Mutating an antibody Fv against a Rhodobacterales AIG2-like protein

The surface this Fv covers has an aspartate-rich loop on one side, an exposed tryptophan and proline patch on another, and a stretch of aromatic and glutamate side chains between them, bordered by short helices. It belongs to a gamma-glutamylcyclotransferase AIG2-like domain-containing protein from Rhodobacterales.

Target sequence: MTLLFVYGTLTTTADHPMGALLRRHASSLGQGTIRARLYLIDDPDDPGQNAYPGALPSPDPDDRVHGELHRVHDPDAVFGSLDDFEGCSPDWPEPHEYLRRTIEVILHDGTRHDAECYLYTWDVSTAQPLPEGRFSDVAPDVR

Starting Fv: VH: QVQLVQSGAEVKKPGASVKVSCKAFGYTNLLRPWHWVRQAPGQGLEWVGWILLASGETNYAQKFQGRVTMTRDTSISTAYMELSRLRSDDTAVYYCARDSHGKLRKPIWGQGTMVTVSS VL: DIQMTQSPSSVSASVGDRVTIACRASESIFAYINWYQQRPGKAPQLLIYAASRLQSGVPSRFSGSGSGTDFTLTINSLQPEDFATYYCQQFKGMRLTFGGGTKLEIK

All structures and affinity changes here come from a model's assessment of each predicted interface, not from measurements. Numbering is sequential along each chain. Binder residues carry VH or VL, and unprefixed residues are the target's.

At the start, VH Arg98 forms salt bridges with Asp43 and Asp45 in the acidic loop. In the middle, VH Arg32 pairs with Glu97 and VH Lys103 with Glu86, while VH His101 lies against Tyr52 and Tyr98. VH Trp50 and VH Arg105 cover Pro93 and Trp92, respectively, and VL Tyr32 meets the helices around Met18 and Phe85. Each round mutates the incumbent, meaning the best design so far, and is compared with it.

Round 1 tries VH W50I/VL A31Y, and predicted affinity is lower. VH Trp50 in CDR-H2 offers Pro93 a broad aromatic face, while VL Ala31 in CDR-L1 just grazes Pro17 and Met18. Losing the ring or crowding the helix could each hurt, but the variant has no reliable pose to check. The starting Fv stays.

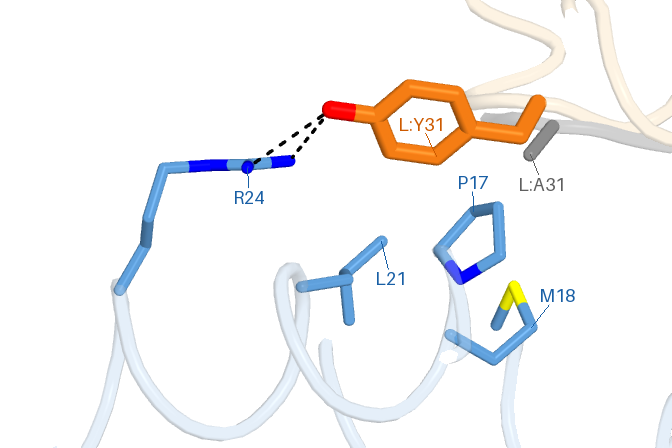
VL A31Y, with the old side chain gray, the new one orange, and target residues Pro17, Met18, Leu21 and Arg24 blue. These views use one predicted model apiece and draw its polar contacts as dashes; the text goes by what most predictions agree on, which may be fewer bonds.

In round 2, VH G102I/VL I29L gives higher predicted affinity and becomes the incumbent. VH Gly102 in CDR-H3 hardly reaches the target, whereas isoleucine rests against Gly87, Trp92 and Tyr98. VH His101 trades a hydrogen bond to the Glu86 backbone for one to Glu97, and VH Lys106 gains a salt bridge with Asp46. VL position 29 has no stable contact either way, so filling space beside the aromatic rings is the likelier cause, though the mutations are not tested separately.

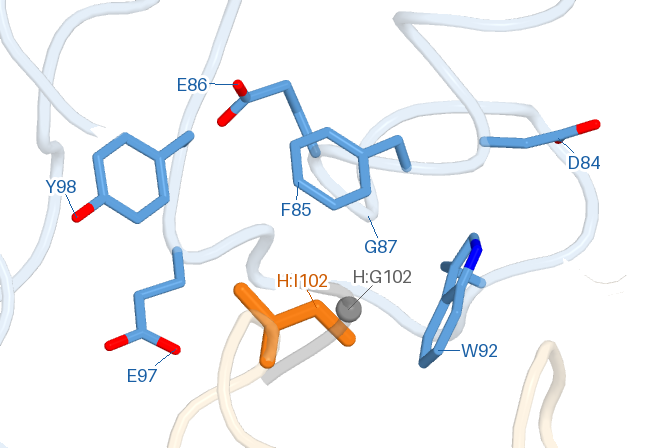
VH G102I among Phe85, Gly87, Trp92 and Tyr98.

Round 3 brings VH S100I/R105Y, with much lower predicted affinity. In the incumbent, VH Ser100 skims Asp43 and VH Arg105 lies along Trp92. The model cannot place the variant with confidence. A greasy branch beside the acidic loop and the loss of a cation beside tryptophan are both plausible costs, and the pair is dropped.

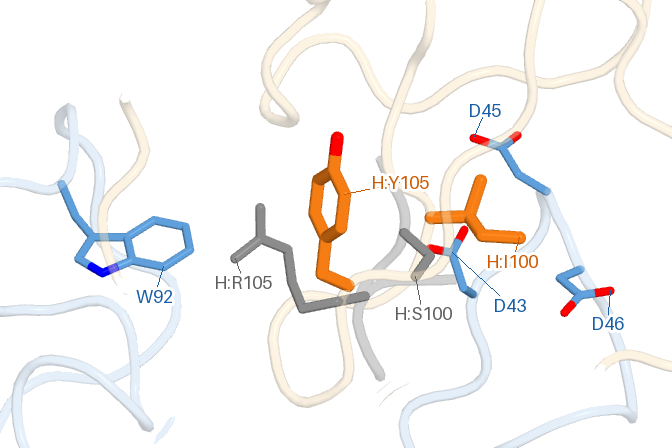
VH S100I/R105Y with Asp43, Asp45, Asp46 and Trp92.

With VH L31G/K103R in round 4, predicted affinity falls sharply. VH Leu31 in CDR-H1 covers Pro95 and Trp122, a job glycine has no side chain for. VH Lys103 runs past Tyr52 and Tyr98 to Glu86, and arginine keeps the charge but has a wider tip that may not fit. No dependable pose emerges to distinguish these ideas, and neither mutation is kept.

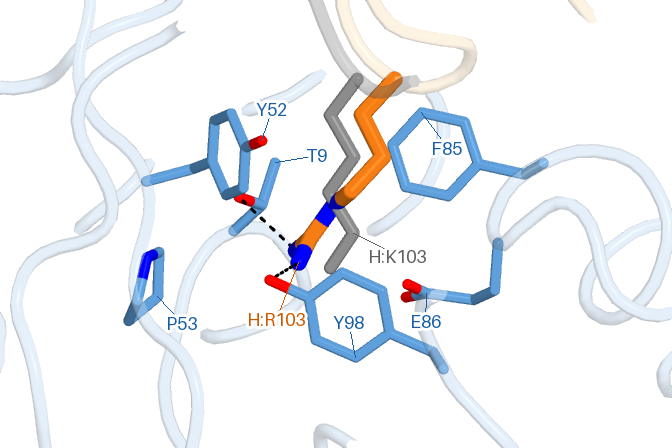
VH K103R near Thr9, Tyr52, Phe85, Glu86 and Tyr98.

Round 5, VH T28Y/VL K92I, leaves predicted affinity about the same, so the incumbent stands. Tyrosine at VH 28 only brushes Asp45, as threonine does, and VL 92 in CDR-L3 gives up a marginal touch on Trp92. Elsewhere, VL Ala50 reaches Pro17 while VH Trp50 leaves Pro93. Both mutated side chains seem peripheral in this pose.

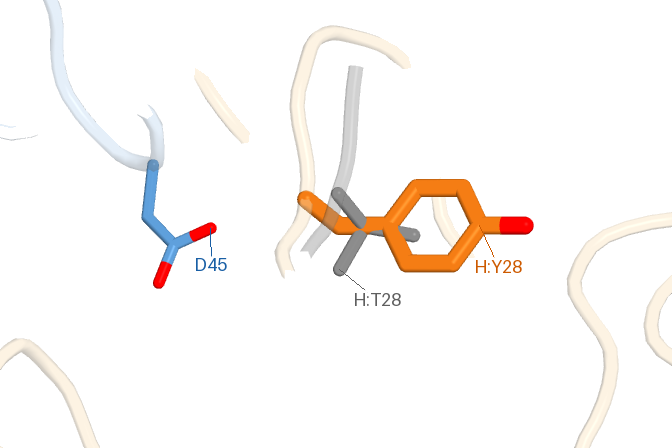
VH T28Y beside Asp45, with the old binder laid onto the new pose.

Round 6 tests VH L31V/VL Y49N, and predicted affinity is far lower. Valine may be too short to cover Pro95 and Trp122 as VH Leu31 does, which would also fit the glycine result. However, the framework residue VL Tyr49 hydrogen-bonds to Asn50, and asparagine may not span that distance. With the variant's placement uncertain, either could be responsible, and both are discarded.

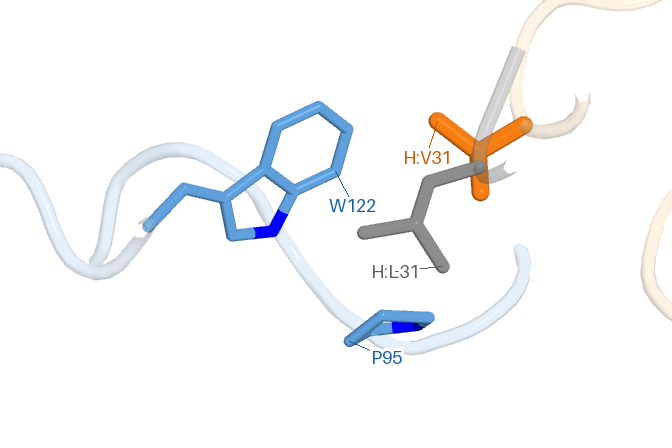
VH L31V next to Pro95 and Trp122.

For round 7 the mutations are VH S100D/H101Y, which lower predicted affinity by a wide margin. VH His101 nestles among Ile41, Tyr52, Glu97 and Tyr98, hydrogen-bonding to the last two. Tyrosine may be too long for that site, and aspartate at VH 100 would put a negative charge beside Asp43. These are inferences from the incumbent, which stays, since the variant yields no trustworthy pose.

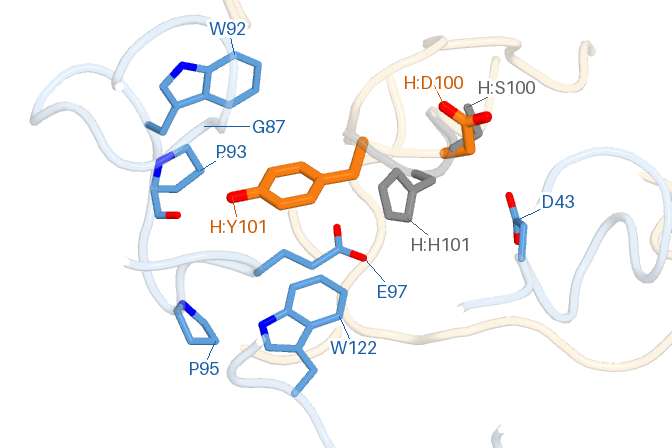
VH S100D/H101Y laid onto the earlier design's pose, with Asp43, Trp92, Pro95, Glu97 and Trp122.

Round 8 combines VH R105Y/VL F30A, and predicted affinity comes out lower. Alanine at VL 30 still touches Met18, but tyrosine at VH 105 loses the arginine's contact with Trp92. The neighboring loop residues loosen too: VH His101 loses its hydrogen bond to Glu97, and both it and VH Ile102 come off Tyr98. That points toward the CDR-H3 mutation without proving it. The incumbent is unchanged.

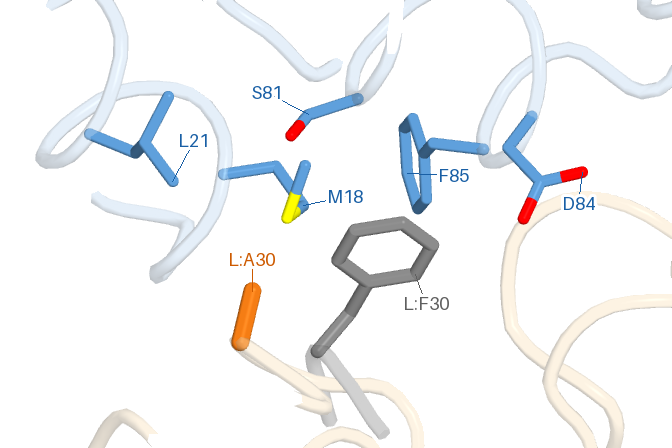
VL F30A with Met18, Leu21, Ser81 and Phe85.

In round 9, VH N29D/VL M94A raises predicted affinity, and both mutations carry forward. VL Met94 in CDR-L3 contacts Trp92 and Pro93, while alanine keeps only Trp92. VH 29 loses a faint contact with Asp45 and still grazes Trp122. These local changes do not explain the gain. It may come from resettling nearby, as VH Pro33 meets Pro93, VH Leu104 meets Asp43, and VH Arg105 hydrogen-bonds to the Asp84 backbone.

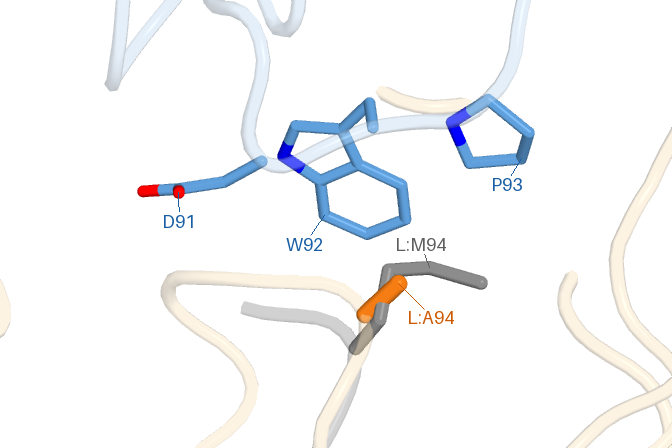
VL M94A beside Asp91, Trp92 and Pro93.

Round 10 introduces VH L104V/VL R53Y, with essentially unchanged predicted affinity. Shortening VH Leu104 keeps Tyr52 but gives up Asp43 and Asn50. In CDR-L2, VL Arg53 has only glancing contacts, whereas tyrosine hydrogen-bonds to the Asp15 backbone and leans on Pro17 and Pro140. Gains and losses may cancel, and the pair is not adopted.

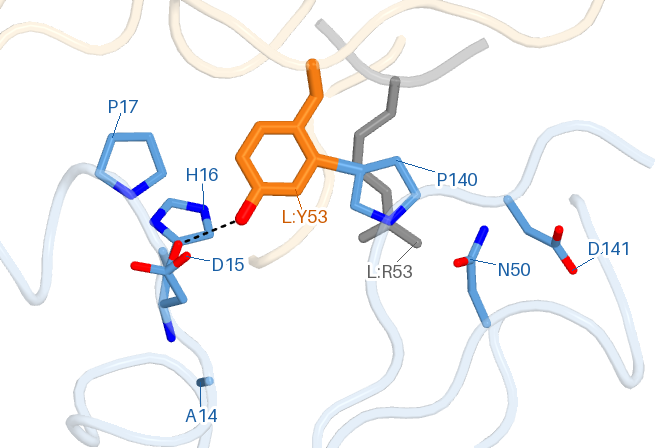
VL R53Y near Asp15, His16, Pro17 and Pro140.

With VH K106R/VL A51T in round 11, predicted affinity is higher, making this the new incumbent. VH Lys106 has salt bridges to Asp43 and Asp46, while arginine instead hydrogen-bonds to the backbone of Arg143. VL 51, previously out of contact, now just reaches Pro17. The pose also shifts, bringing VH Pro33 onto Trp92 and the VL Leu29 backbone into a hydrogen bond with Ser81. Since giving up salt bridges is no obvious benefit, the new overall fit may matter more than either side chain's own contacts.

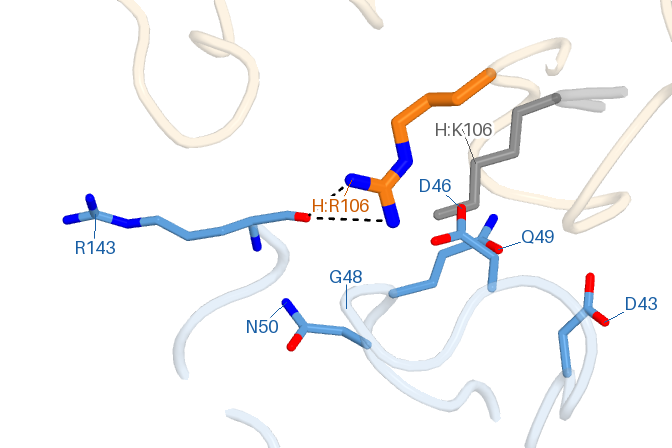
VH K106R with Asp43, Asp46, Asn50 and Arg143.

Round 12 is VH I108A/VL L29Y, and predicted affinity holds level. Alanine at VH 108 removes only a slight touch on Asp45. Tyrosine at VL 29 loses the leucine's contact with Ala77 but keeps the hydrogen bond to Ser81, which uses the binder's backbone and so may tolerate different side chains. The incumbent remains.

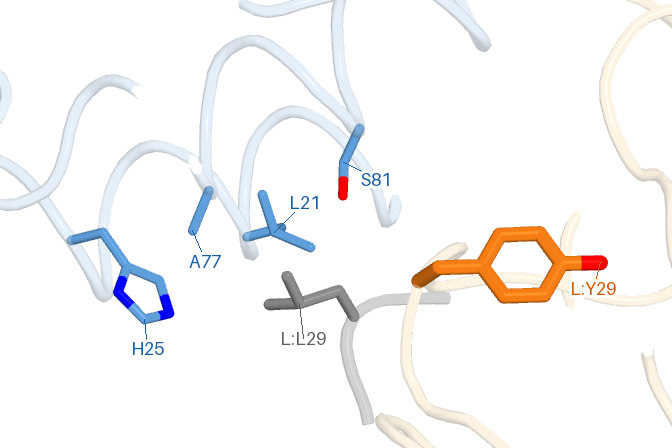
VL L29Y among Leu21, His25, Ala77 and Ser81.

In round 13, VH W50I/R106N lowers predicted affinity and is set aside. Isoleucine at VH 50 still contacts Pro93 and adds Trp92, so tryptophan is not required to reach that patch. Asparagine at VH 106 loses the Arg143 hydrogen bond and only skims Asp46. Asp91 also loses its salt bridge to VL Lys92 and its backbone hydrogen bond to VL Ala94. The shorter residue at VH 106 is a reasonable suspect, although both variants containing VH W50I have lost ground.

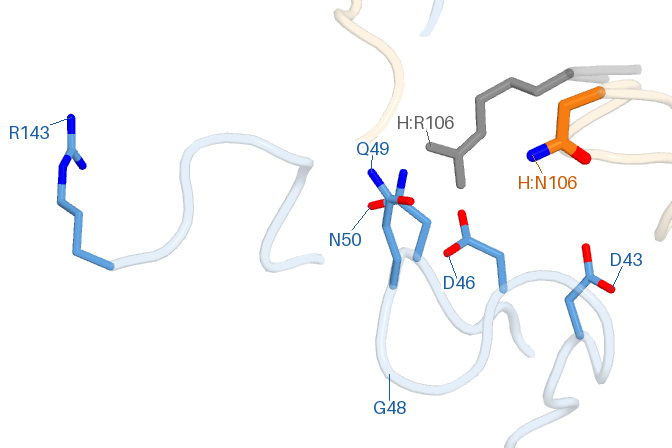
VH R106N with Asp43, Asp46, Asn50 and Arg143.

Round 14 tries VH S100R/VL R53I, and predicted affinity shows no clear change. Arginine turns the marginal VH 100 position into a salt bridge with Asp46, as suits an acidic loop. Meanwhile, isoleucine removes the hydrogen bonds that VL Arg53 now makes to the backbones of Ala14 and Asp15. One may offset the other, and neither is carried forward.

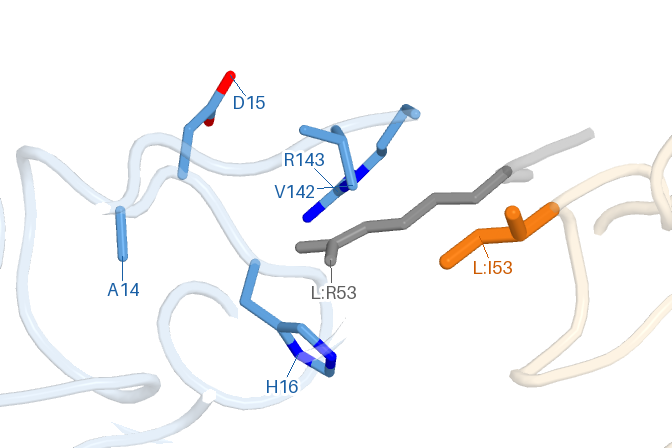
VL R53I near Ala14, Asp15, His16 and Arg143.

For round 15, VH E57S/R105Y gives lower predicted affinity, leaving the incumbent in place. VH Glu57 in CDR-H2 rests on Pro93 and VH Arg105 on Trp92, and neither replacement holds a steady contact. VH R105Y has now lost with three different partners. That suggests arginine's long, cationic side chain suits the tryptophan better than a second aromatic ring does.

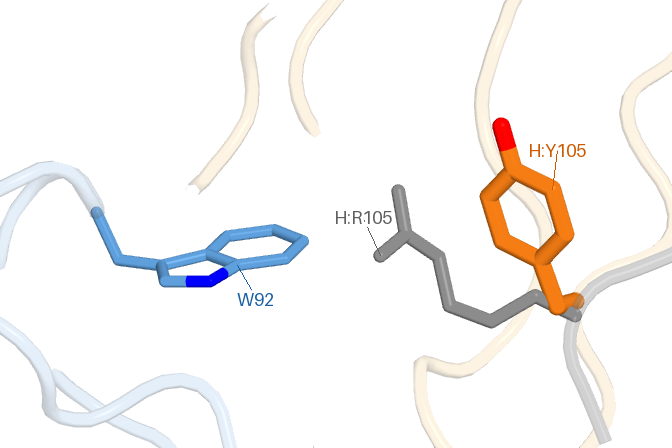
VH R105Y beside Trp92.

Round 16 makes VH H101N/VL G93R, and predicted affinity drops steeply. In the incumbent, VH His101 contacts Asp43, Asn50 and Tyr52 and hydrogen-bonds to the Asn50 backbone, while asparagine retains only Tyr52. The VL Gly93 backbone hydrogen-bonds to Asp84, but arginine there makes only fleeting contacts despite the nearby acids. VL Tyr32 also comes away from His16 and Pro17. Losing the imidazole and adding bulk to CDR-L3 could both contribute, and the pair is rejected.

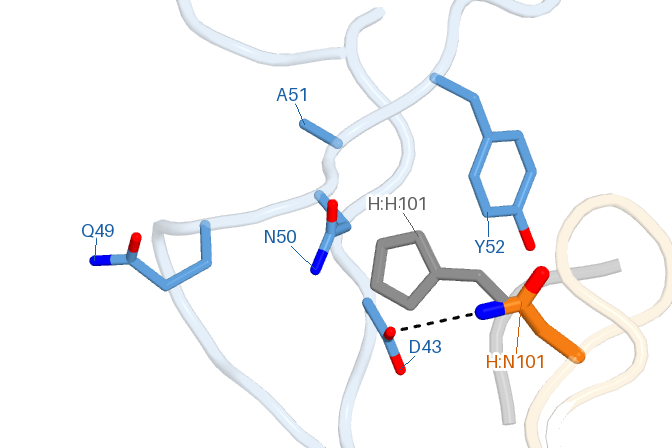
VH H101N with Asp43, Gln49, Asn50 and Tyr52.

The best design overall is the round 11 incumbent, carrying VH N29D/G102I/K106R and VL I29L/A51T/M94A. Its predicted affinity is much higher than the starting Fv's, and its interface is modelled with confidence.

Final Fv: VH: QVQLVQSGAEVKKPGASVKVSCKAFGYTDLLRPWHWVRQAPGQGLEWVGWILLASGETNYAQKFQGRVTMTRDTSISTAYMELSRLRSDDTAVYYCARDSHIKLRRPIWGQGTMVTVSS VL: DIQMTQSPSSVSASVGDRVTIACRASESLFAYINWYQQRPGKAPQLLIYATSRLQSGVPSRFSGSGSGTDFTLTINSLQPEDFATYYCQQFKGARLTFGGGTKLEIK

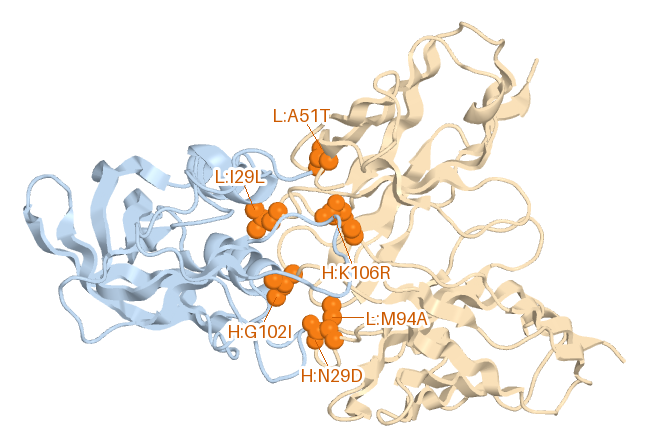
The whole final complex, with the target pale blue, the binder pale orange, and side chains that differ from the start as orange spheres.

Against this target, the predictions favor a CDR-H3 that fits closely into the aromatic and acidic center: histidine at VH 101 against Tyr52, a hydrophobic branch at VH 102 against Trp92 and Tyr98, lysine at VH 103 reaching Glu86, and arginine at VH 105 on Trp92. Around that core, they favor arginines at VH 32, 98 and 106 for Glu97, Asp45 and the Arg143 backbone, respectively. VH Leu31 covers Pro95 and Trp122, VH Trp50 covers Pro93, and VL Tyr32 holds the helical edge. Small residues at VL 93 and 94 appear to let the binder's backbone hydrogen-bond to Asp84 and Asp91.

The predictions disfavor variants that shorten VH Leu31, replace VH His101 or Lys103, put tyrosine at VH 105, or enlarge VL Gly93, although every mutation comes with a partner, so individual blame is inferred. Charge matching alone is a poor guide, since the best design tolerates VH Asp29 near Asp43 and gives up salt bridges at VH 106. Side-chain length and shape seem to matter at least as much as charge.